# Recognizing a mixed polar and nonpolar site with a nanobody

An exposed β-sheet poses a difficult chemical problem: charged side chains, hydrocarbon and backbone amides lie close together, and a binder must repay each polar group for the water it displaces. The target here was such a surface on a heavy metal transporter from Allomuricauda, possibly a single domain of that protein. All structures and outcomes below are model predictions, untested by experiment.

Target sequence: MMATIEIQNLNCGGCANSIKKNLEKLEGVSKIQVNVEKSEVMFEPASELHVEKAKESLKGLGYPAIDDANSISSKARSYMSCATGRLLQH

Starting nanobody (VHH): QVQLVESGGGLVQAGGSLRLSCAASGRTDSINAMGWFRQAPGKEREFVAAIRWRRGSTYYADSVKGRFTISRDNAKNTVYLQMNSLKPEDTAVYYCAAARRRVIFIGDSDEYDYWGQGTQVTVSS

The two are predicted to dock like this:
Amino acid sequence: MMATIEIQNLNCGGCANSIKKNLEKLEGVSKIQVNVEKSEVMFEPASELHVEKAKESLKGLGYPAIDDANSISSKARSYMSCATGRLLQH
Amino acid sequence: QVQLVESGGGLVQAGGSLRLSCAASGRTDSINAMGWFRQAPGKEREFVAAIRWRRGSTYYADSVKGRFTISRDNAKNTVYLQMNSLKPEDTAVYYCAAARRRVIFIGDSDEYDYWGQGTQVTVSS
């Protein structure tokens, strides 16, 4: 059963790679897909607990779920990740 | 309180098309997603398609991808299901559903709070 989480602050493909790489470190989260156009992260969780762990990881990366608080520091973290990714894309 | 009314069902030949409509009324500002499920006699209810109200993202069951299109008209609080290339296996009662909270498991009927009465779609060979 695939979980689909709407997130905030997702603006570019470089951000998508960072999200995927960090979620791959979590136990109980597999088949990770990031859709930049929809601002969504999809994955197969082992349980509802693992959905909450994925949300916490996303929040720490600066991509809180759409129903979570979006702070100035969350926006700053996501902006820096996306800017770095764009500079490296050439 | 949200009321959902489906329309547009009927009898159609295989290969034909139908367009279902679902009009929402009541406290429609509480809707975060709408979708379609279907149930054939003797089968479990299955997911067909969904659309997120705010962002407009769409989702489809594998069995209908490329044939069915979900869309919405925000001004009318109405969602549509355009069904093309219909097959006898699409025969079912089609239910409109709405969720008041953000849906995580898109195809899970337990995520949806409001349901219409259903409209019959029959596809003859």

Residues are numbered sequentially along each chain, without an antibody numbering scheme. The nanobody's CDR2 faced the target's strand glutamates E6 and E40, while CDR3 reached from the target's N-terminus to its loop residues I66 and D67. Each candidate was made from, and compared with, the best design so far, called the reference. All mutations were in the binder.

## 1. R55T

The predicted verdict on R55T was a loss. In CDR2, R55 had formed a salt bridge with the target's E6, lain against E6 and I66, and hydrogen-bonded to the backbone of I7 and S39. Threonine, short and uncharged, only grazed E6. Contacts from the binder's R102 to D67 and from its I104 to V51 also lapsed.

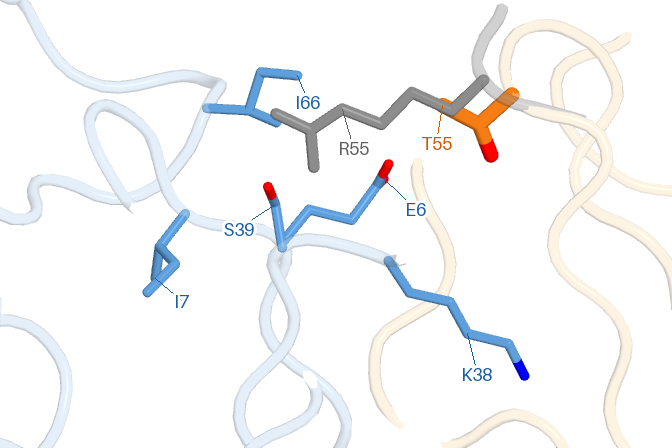
R55T near target residues E6, I7, S39 and I66, with the old side chain gray, the new one orange and the target's residues blue. Each close-up shows one of several predicted models, with close polar atoms joined by dashes; the text goes by what most predictions agree on, which may be fewer bonds.

## 2. R55I

The R55I variant looked like a far worse binder than the reference in the model. No reliable placement emerged, so its contacts could not be read. Isoleucine offers neither charge nor side-chain hydrogen bonds, and presumably could not replace arginine beside a carboxylate and backbone carbonyls.

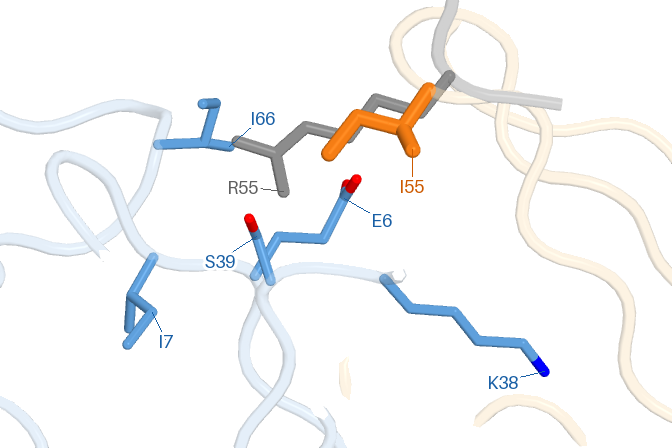
R55I beside target residues E6, I7, S39 and I66.

## 3. T58E

One would expect the T58E variant to bind about as tightly as the reference. This CDR2 position hydrogen-bonded to the target's K38 through its backbone, which glutamate did just as threonine had. The binder's R55 lost its bond to the S39 backbone, at no evident cost. The starting design remained the reference.

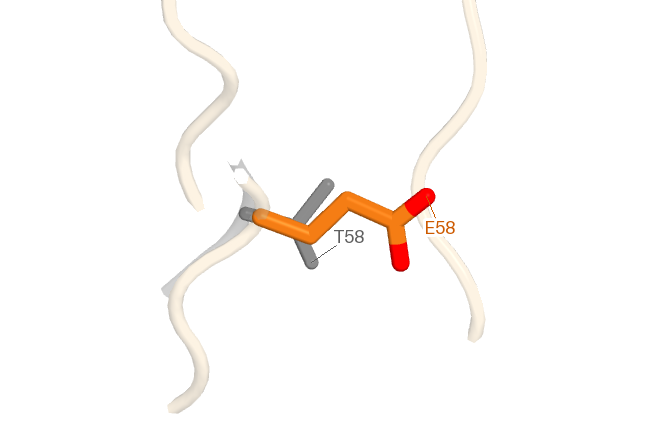
T58E, with no target residue close enough to be drawn.

## 4. S57N+T58E

Consider S57N+T58E, which was predicted to improve binding. In CDR2, S57 had only brushed the target's K38 and E40. The longer asparagine rested against K38 and hydrogen-bonded to both the K38 backbone and E40. E58 kept its backbone bond, while the binder's R55 lost its close fit against E6 but retained the salt bridge.

Since T58E alone had been neutral, the new amide was the likely source of the gain, although S57N was not tried separately. Both mutations were carried into the new reference.

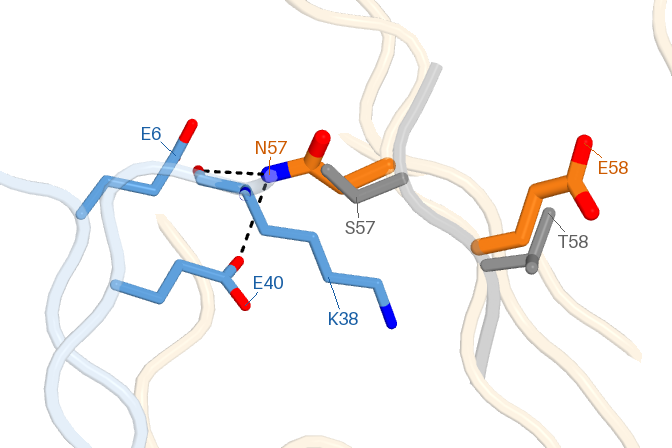
S57N+T58E near target residues E6, K38 and E40.

## 5. R52Y+F105D

The short version for R52Y+F105D: much weaker predicted binding. R52, in CDR2, had formed salt bridges with the target's E6 and E40, and F105, in CDR3, had nestled among M1, M2, A3 and P45. The model could not settle on a complex. Either removing a cation from the acidic pair or bringing a carboxylate to the nonpolar patch could have been responsible.

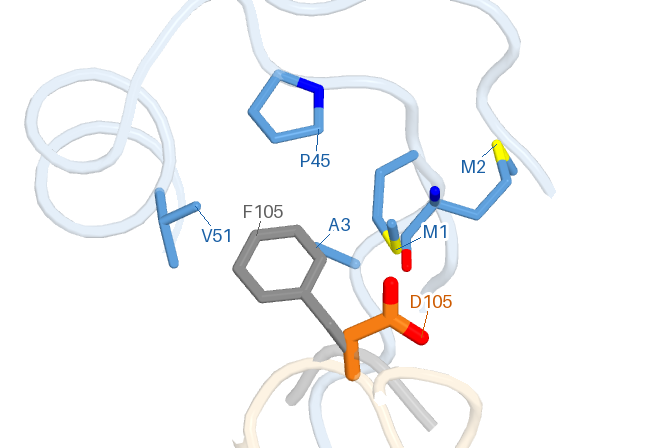
F105D, with the variant laid onto the earlier design's pose, near target residues M1, M2, A3 and P45.

## 6. F105L

For F105L, the computed verdict was a large loss. Leucine preserved the nonpolar character of the side chain facing the target's M1, M2, A3 and P45, yet the candidate could not be placed with confidence. Hydrophobicity alone therefore seemed insufficient, and the patch probably needed the size or flat face of the ring.

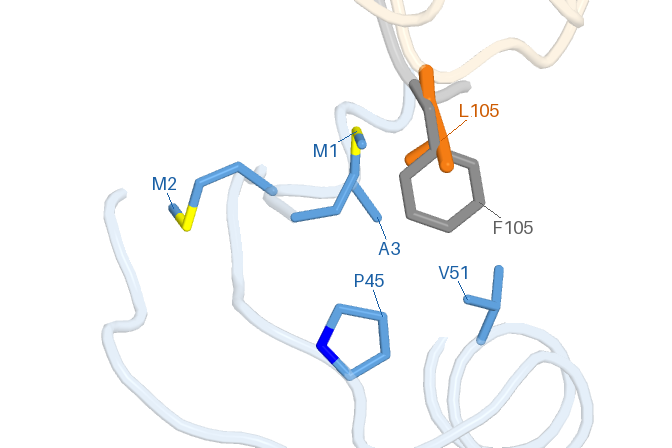
F105L, with the variant laid onto the earlier design's pose, near target residues M1, M2, A3 and P45.

## 7. F105G+I106T

The F105G+I106T variant was modelled as a far worse binder than the reference, and had no dependable bound arrangement. Glycine removed the ring from the N-terminal patch and made CDR3 more flexible, while threonine replaced an isoleucine that had only skimmed the target's T4. Given the leucine result, losing the ring was a plausible cause, though I106T may have contributed.

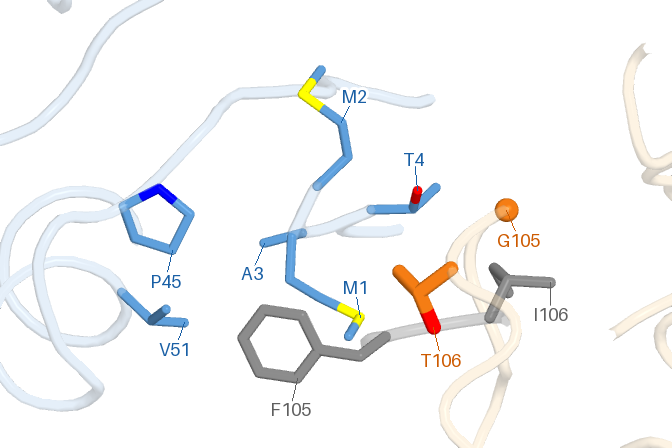
F105G+I106T, with the variant laid onto the earlier design's pose, near target residues M1, M2, A3, T4 and P45.

## 8. R54F+R55F

One would expect the R54F+R55F variant to bind much more weakly than the reference. In CDR2, F54 settled against the target's I66, which R54 had hardly reached, and F55 lay against E6, S39 and I66. However, position 55 lost its salt bridge with E6 and its bonds to the I7 and S39 backbone.

Elsewhere in the binder, N57 exchanged its hydrogen bond to E40 for one to E6, Y59 gained contact with T4, and R52 lost its salt bridge with E40. The added nonpolar contact apparently could not repay the disrupted polar network.

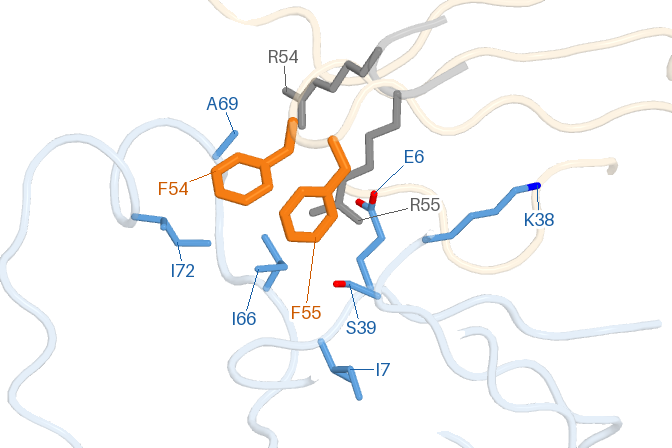
R54F+R55F near target residues E6, I7, S39 and I66.

## 9. Y59W+I106R

Consider Y59W+I106R, which was predicted to worsen binding greatly. Y59, in CDR2, had leaned on the target's E40 and hydrogen-bonded to it. Tryptophan is bulkier and holds its donor in a different place, while arginine at 106 brought a long, charged chain close to the target's T4. With no credible complex to inspect, the two effects could not be separated.

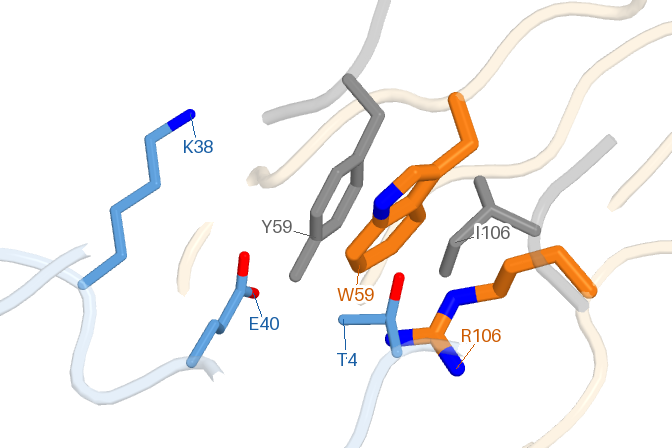
Y59W+I106R near target residues T4, K38 and E40.

## 10. I104L

The short version for I104L: binding was predicted to weaken. I104, in CDR3, had made a backbone-to-backbone hydrogen bond with the target's T4 and fitted against A3, I5 and V51. Leucine kept the bond and the V51 contact but lost A3 and I5. Isoleucine branches nearer the backbone and favors an extended conformation, which may have suited it better to lie along the target's strand.

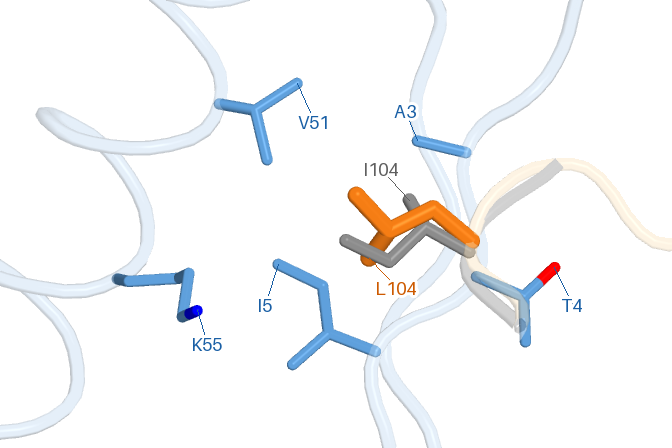
I104L beside target residues A3, T4, I5 and V51.

## 11. R55G

The predicted verdict on R55G was a loss. Glycine made no lasting contact with the target, forfeiting the E6 salt bridge, the bonds to the I7 and S39 backbone, and the contact with I66. Like threonine, it cost less than isoleucine had. A small residue may have left these polar groups open to water, whereas a larger hydrocarbon shielded them without offering a partner.

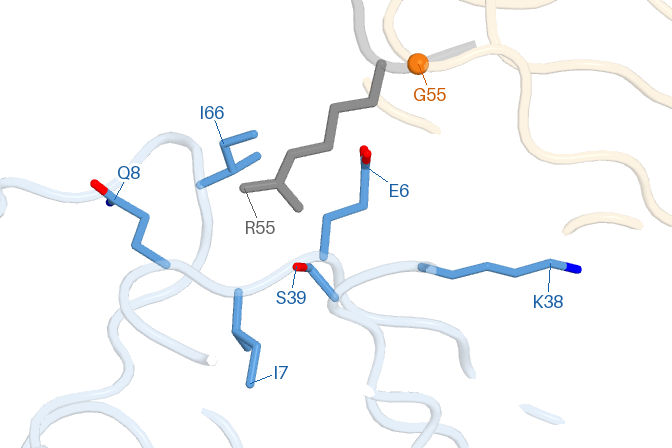
R55G near target residues E6, I7, S39 and I66.

## 12. R52Y

Made on its own, R52Y looked like a far worse binder than the reference in the prediction, and yielded no trustworthy complex. Arginine had bridged the target's E6 and E40, and a neutral phenol could hardly compensate two carboxylates. This mutation was thus enough to account for the result of R52Y+F105D, leaving the separate effect of F105D unknown.

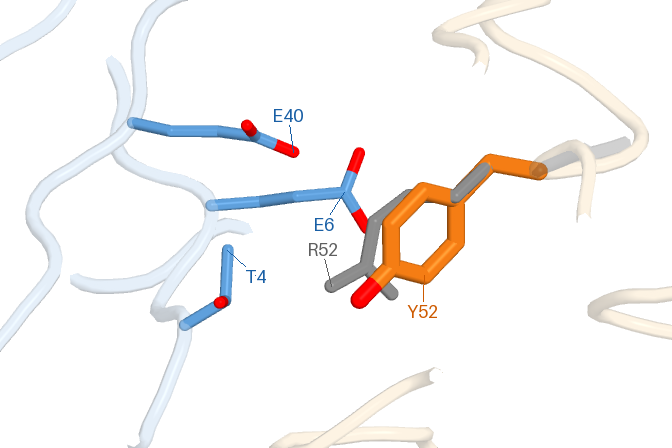
R52Y, with the variant laid onto the earlier design's pose, near target residues T4, E6 and E40.

## 13. D108E

One would expect the D108E variant to bind about as tightly as the reference. Both acids at this CDR3 position rested against the target's M1, so the extra methylene changed neither the charge nor the partner. The mutation was not kept.

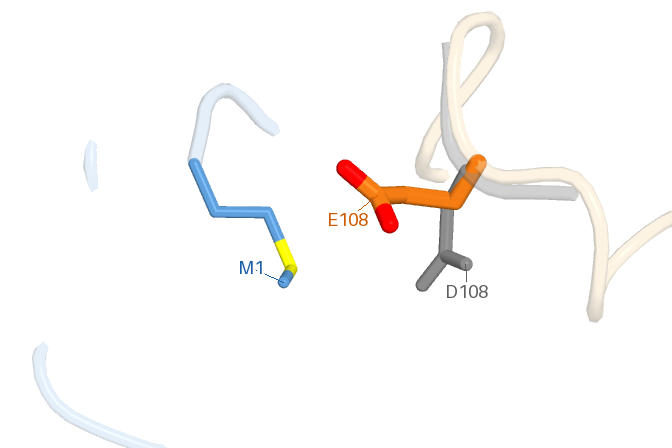
D108E beside target residue M1.

## 14. Y59L

Consider Y59L, which was predicted to weaken binding sharply. The model found no convincing way to seat this candidate. Leucine has neither a ring nor a side-chain donor, so it could not have reproduced tyrosine's hydrogen bond to the target's E40, and that was a likely part of the cost.

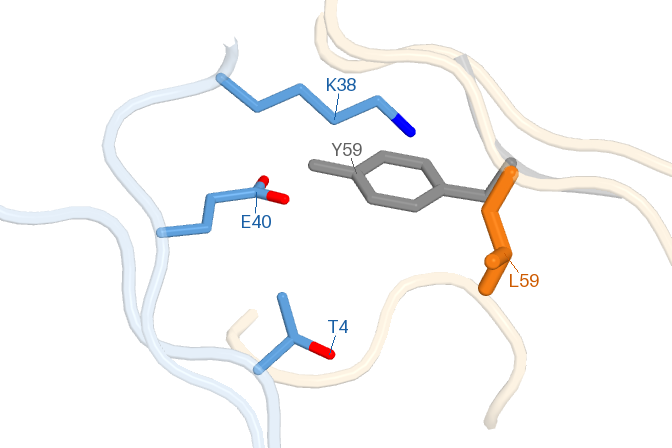
Y59L, with the variant laid onto the earlier design's pose, near target residues T4, K38 and E40.

## 15. R102A+I104G

The short version for R102A+I104G: binding was computed to be much weaker. The pair stripped CDR3 of the side chains that had met the target's I66 and D67 on one side and A3, I5 and V51 on the other. Glycine may also have loosened the backbone that paired with T4. The bound position was too uncertain to interpret, and neither mutation could be singled out.

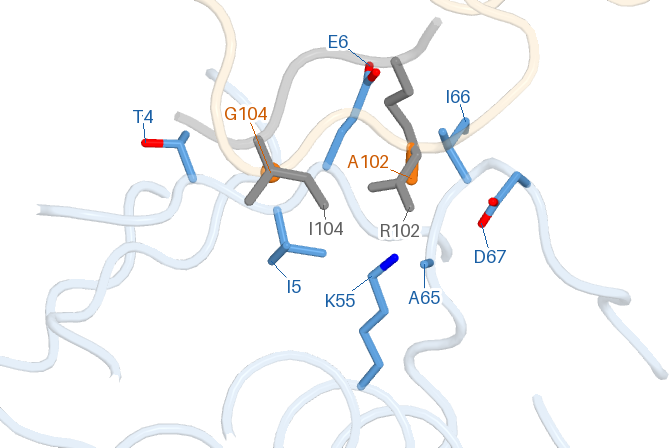
R102A+I104G near target residues T4, I5, I66 and D67.

## 16. R102Q

For R102Q, the computed verdict was a gain. R102 had lain against the target's I66 and D67 without forming a salt bridge. Glutamine fitted against I5, E6 and I66 and hydrogen-bonded to D67 and the E6 backbone. A shorter amide, able both to donate and to accept, seemed better matched to the strand.

The binder's R55 shifted too, gaining close contact with E6 and S39 while giving up I66 and its bonds to the I7 and S39 backbone. R102Q joined S57N+T58E in the new reference.

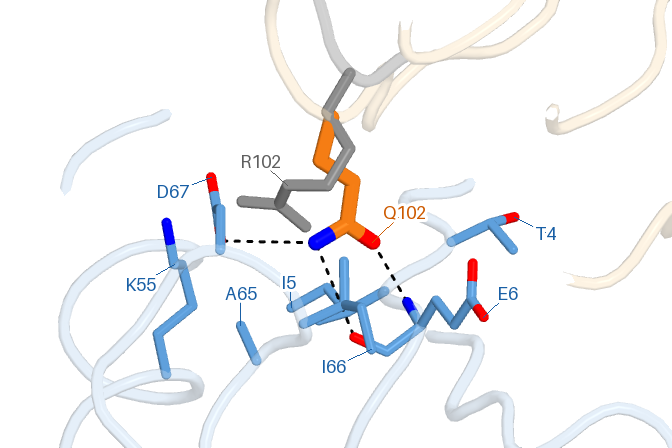
R102Q near target residues I5, E6, I66 and D67.

## 17. Y59H

The Y59H variant looked like a better binder than the reference in the model. Histidine kept the hydrogen bond to the target's E40, though it no longer pressed against that residue. Elsewhere in the binder, R55 regained its bond to the I7 backbone, N57 closed on E40 and I104 on I5, while R52 lost its salt bridge with E6.

A compact ring with a donor may have satisfied E40 while leaving its neighbors room, but these mixed changes did not fully explain the gain. Y59H was kept.

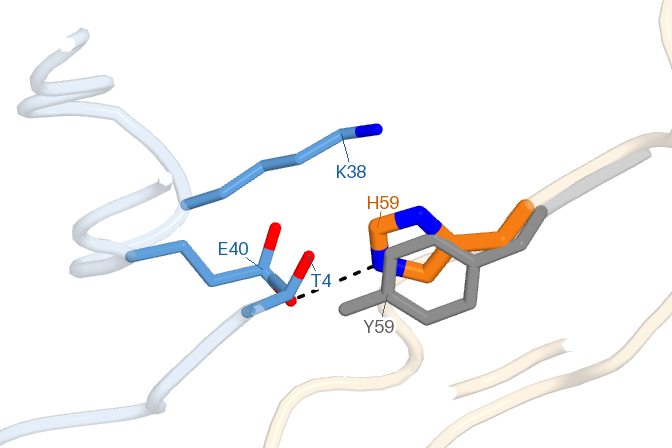
Y59H near target residues T4, K38 and E40.

## What the target asks of a binder

The best design was S57N+T58E+Y59H+R102Q. It had a confidently modelled interface and was predicted to bind far better than the starting nanobody.

Final sequence: QVQLVESGGGLVQAGGSLRLSCAASGRTDSINAMGWFRQAPGKEREFVAAIRWRRGNEHYADSVKGRFTISRDNAKNTVYLQMNSLKPEDTAVYYCAAARRQVIFIGDSDEYDYWGQGTQVTVSS

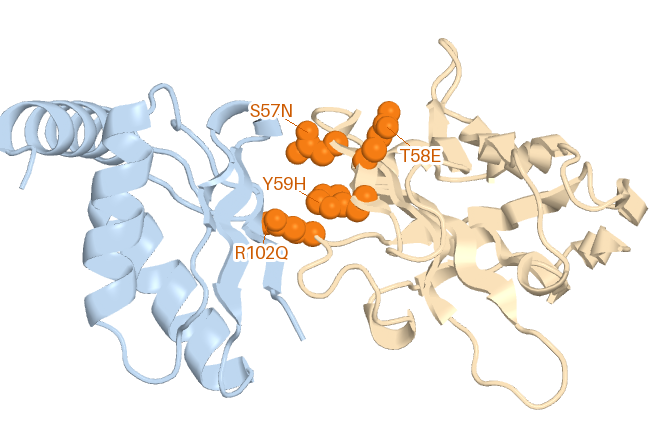
The whole final complex, with the target pale blue, the binder pale orange and the side chains that differ from the start shown as orange spheres.

Opposite the target's acidic pair, the predictions favored cations and hydrogen-bond donors in CDR2. In the best design, R52 formed a salt bridge with E40 and bonded to the T4 backbone, while R55 paired with E6 and the I7 backbone. Asparagine at 57 linked the target's K38 and E40, and position 59 suited a ring that could bond to E40, with histidine preferred to tyrosine.

In CDR3, the predictions favored close complementarity of shape: glutamine at 102 to reach the target's E6 backbone, isoleucine at 104 to lie along A3 and I5 while pairing with T4, and phenylalanine at 105 to cover M1, M2, A3, P45 and V51. Binder positions 58 and 108 tolerated glutamate without apparent benefit.

The changes to avoid, according to the predictions, were uncharged replacements for R52 or R55, loss of the donor at 59, and shrinking F105. Even substitutions that looked conservative, such as leucine for I104 or F105, were disfavored.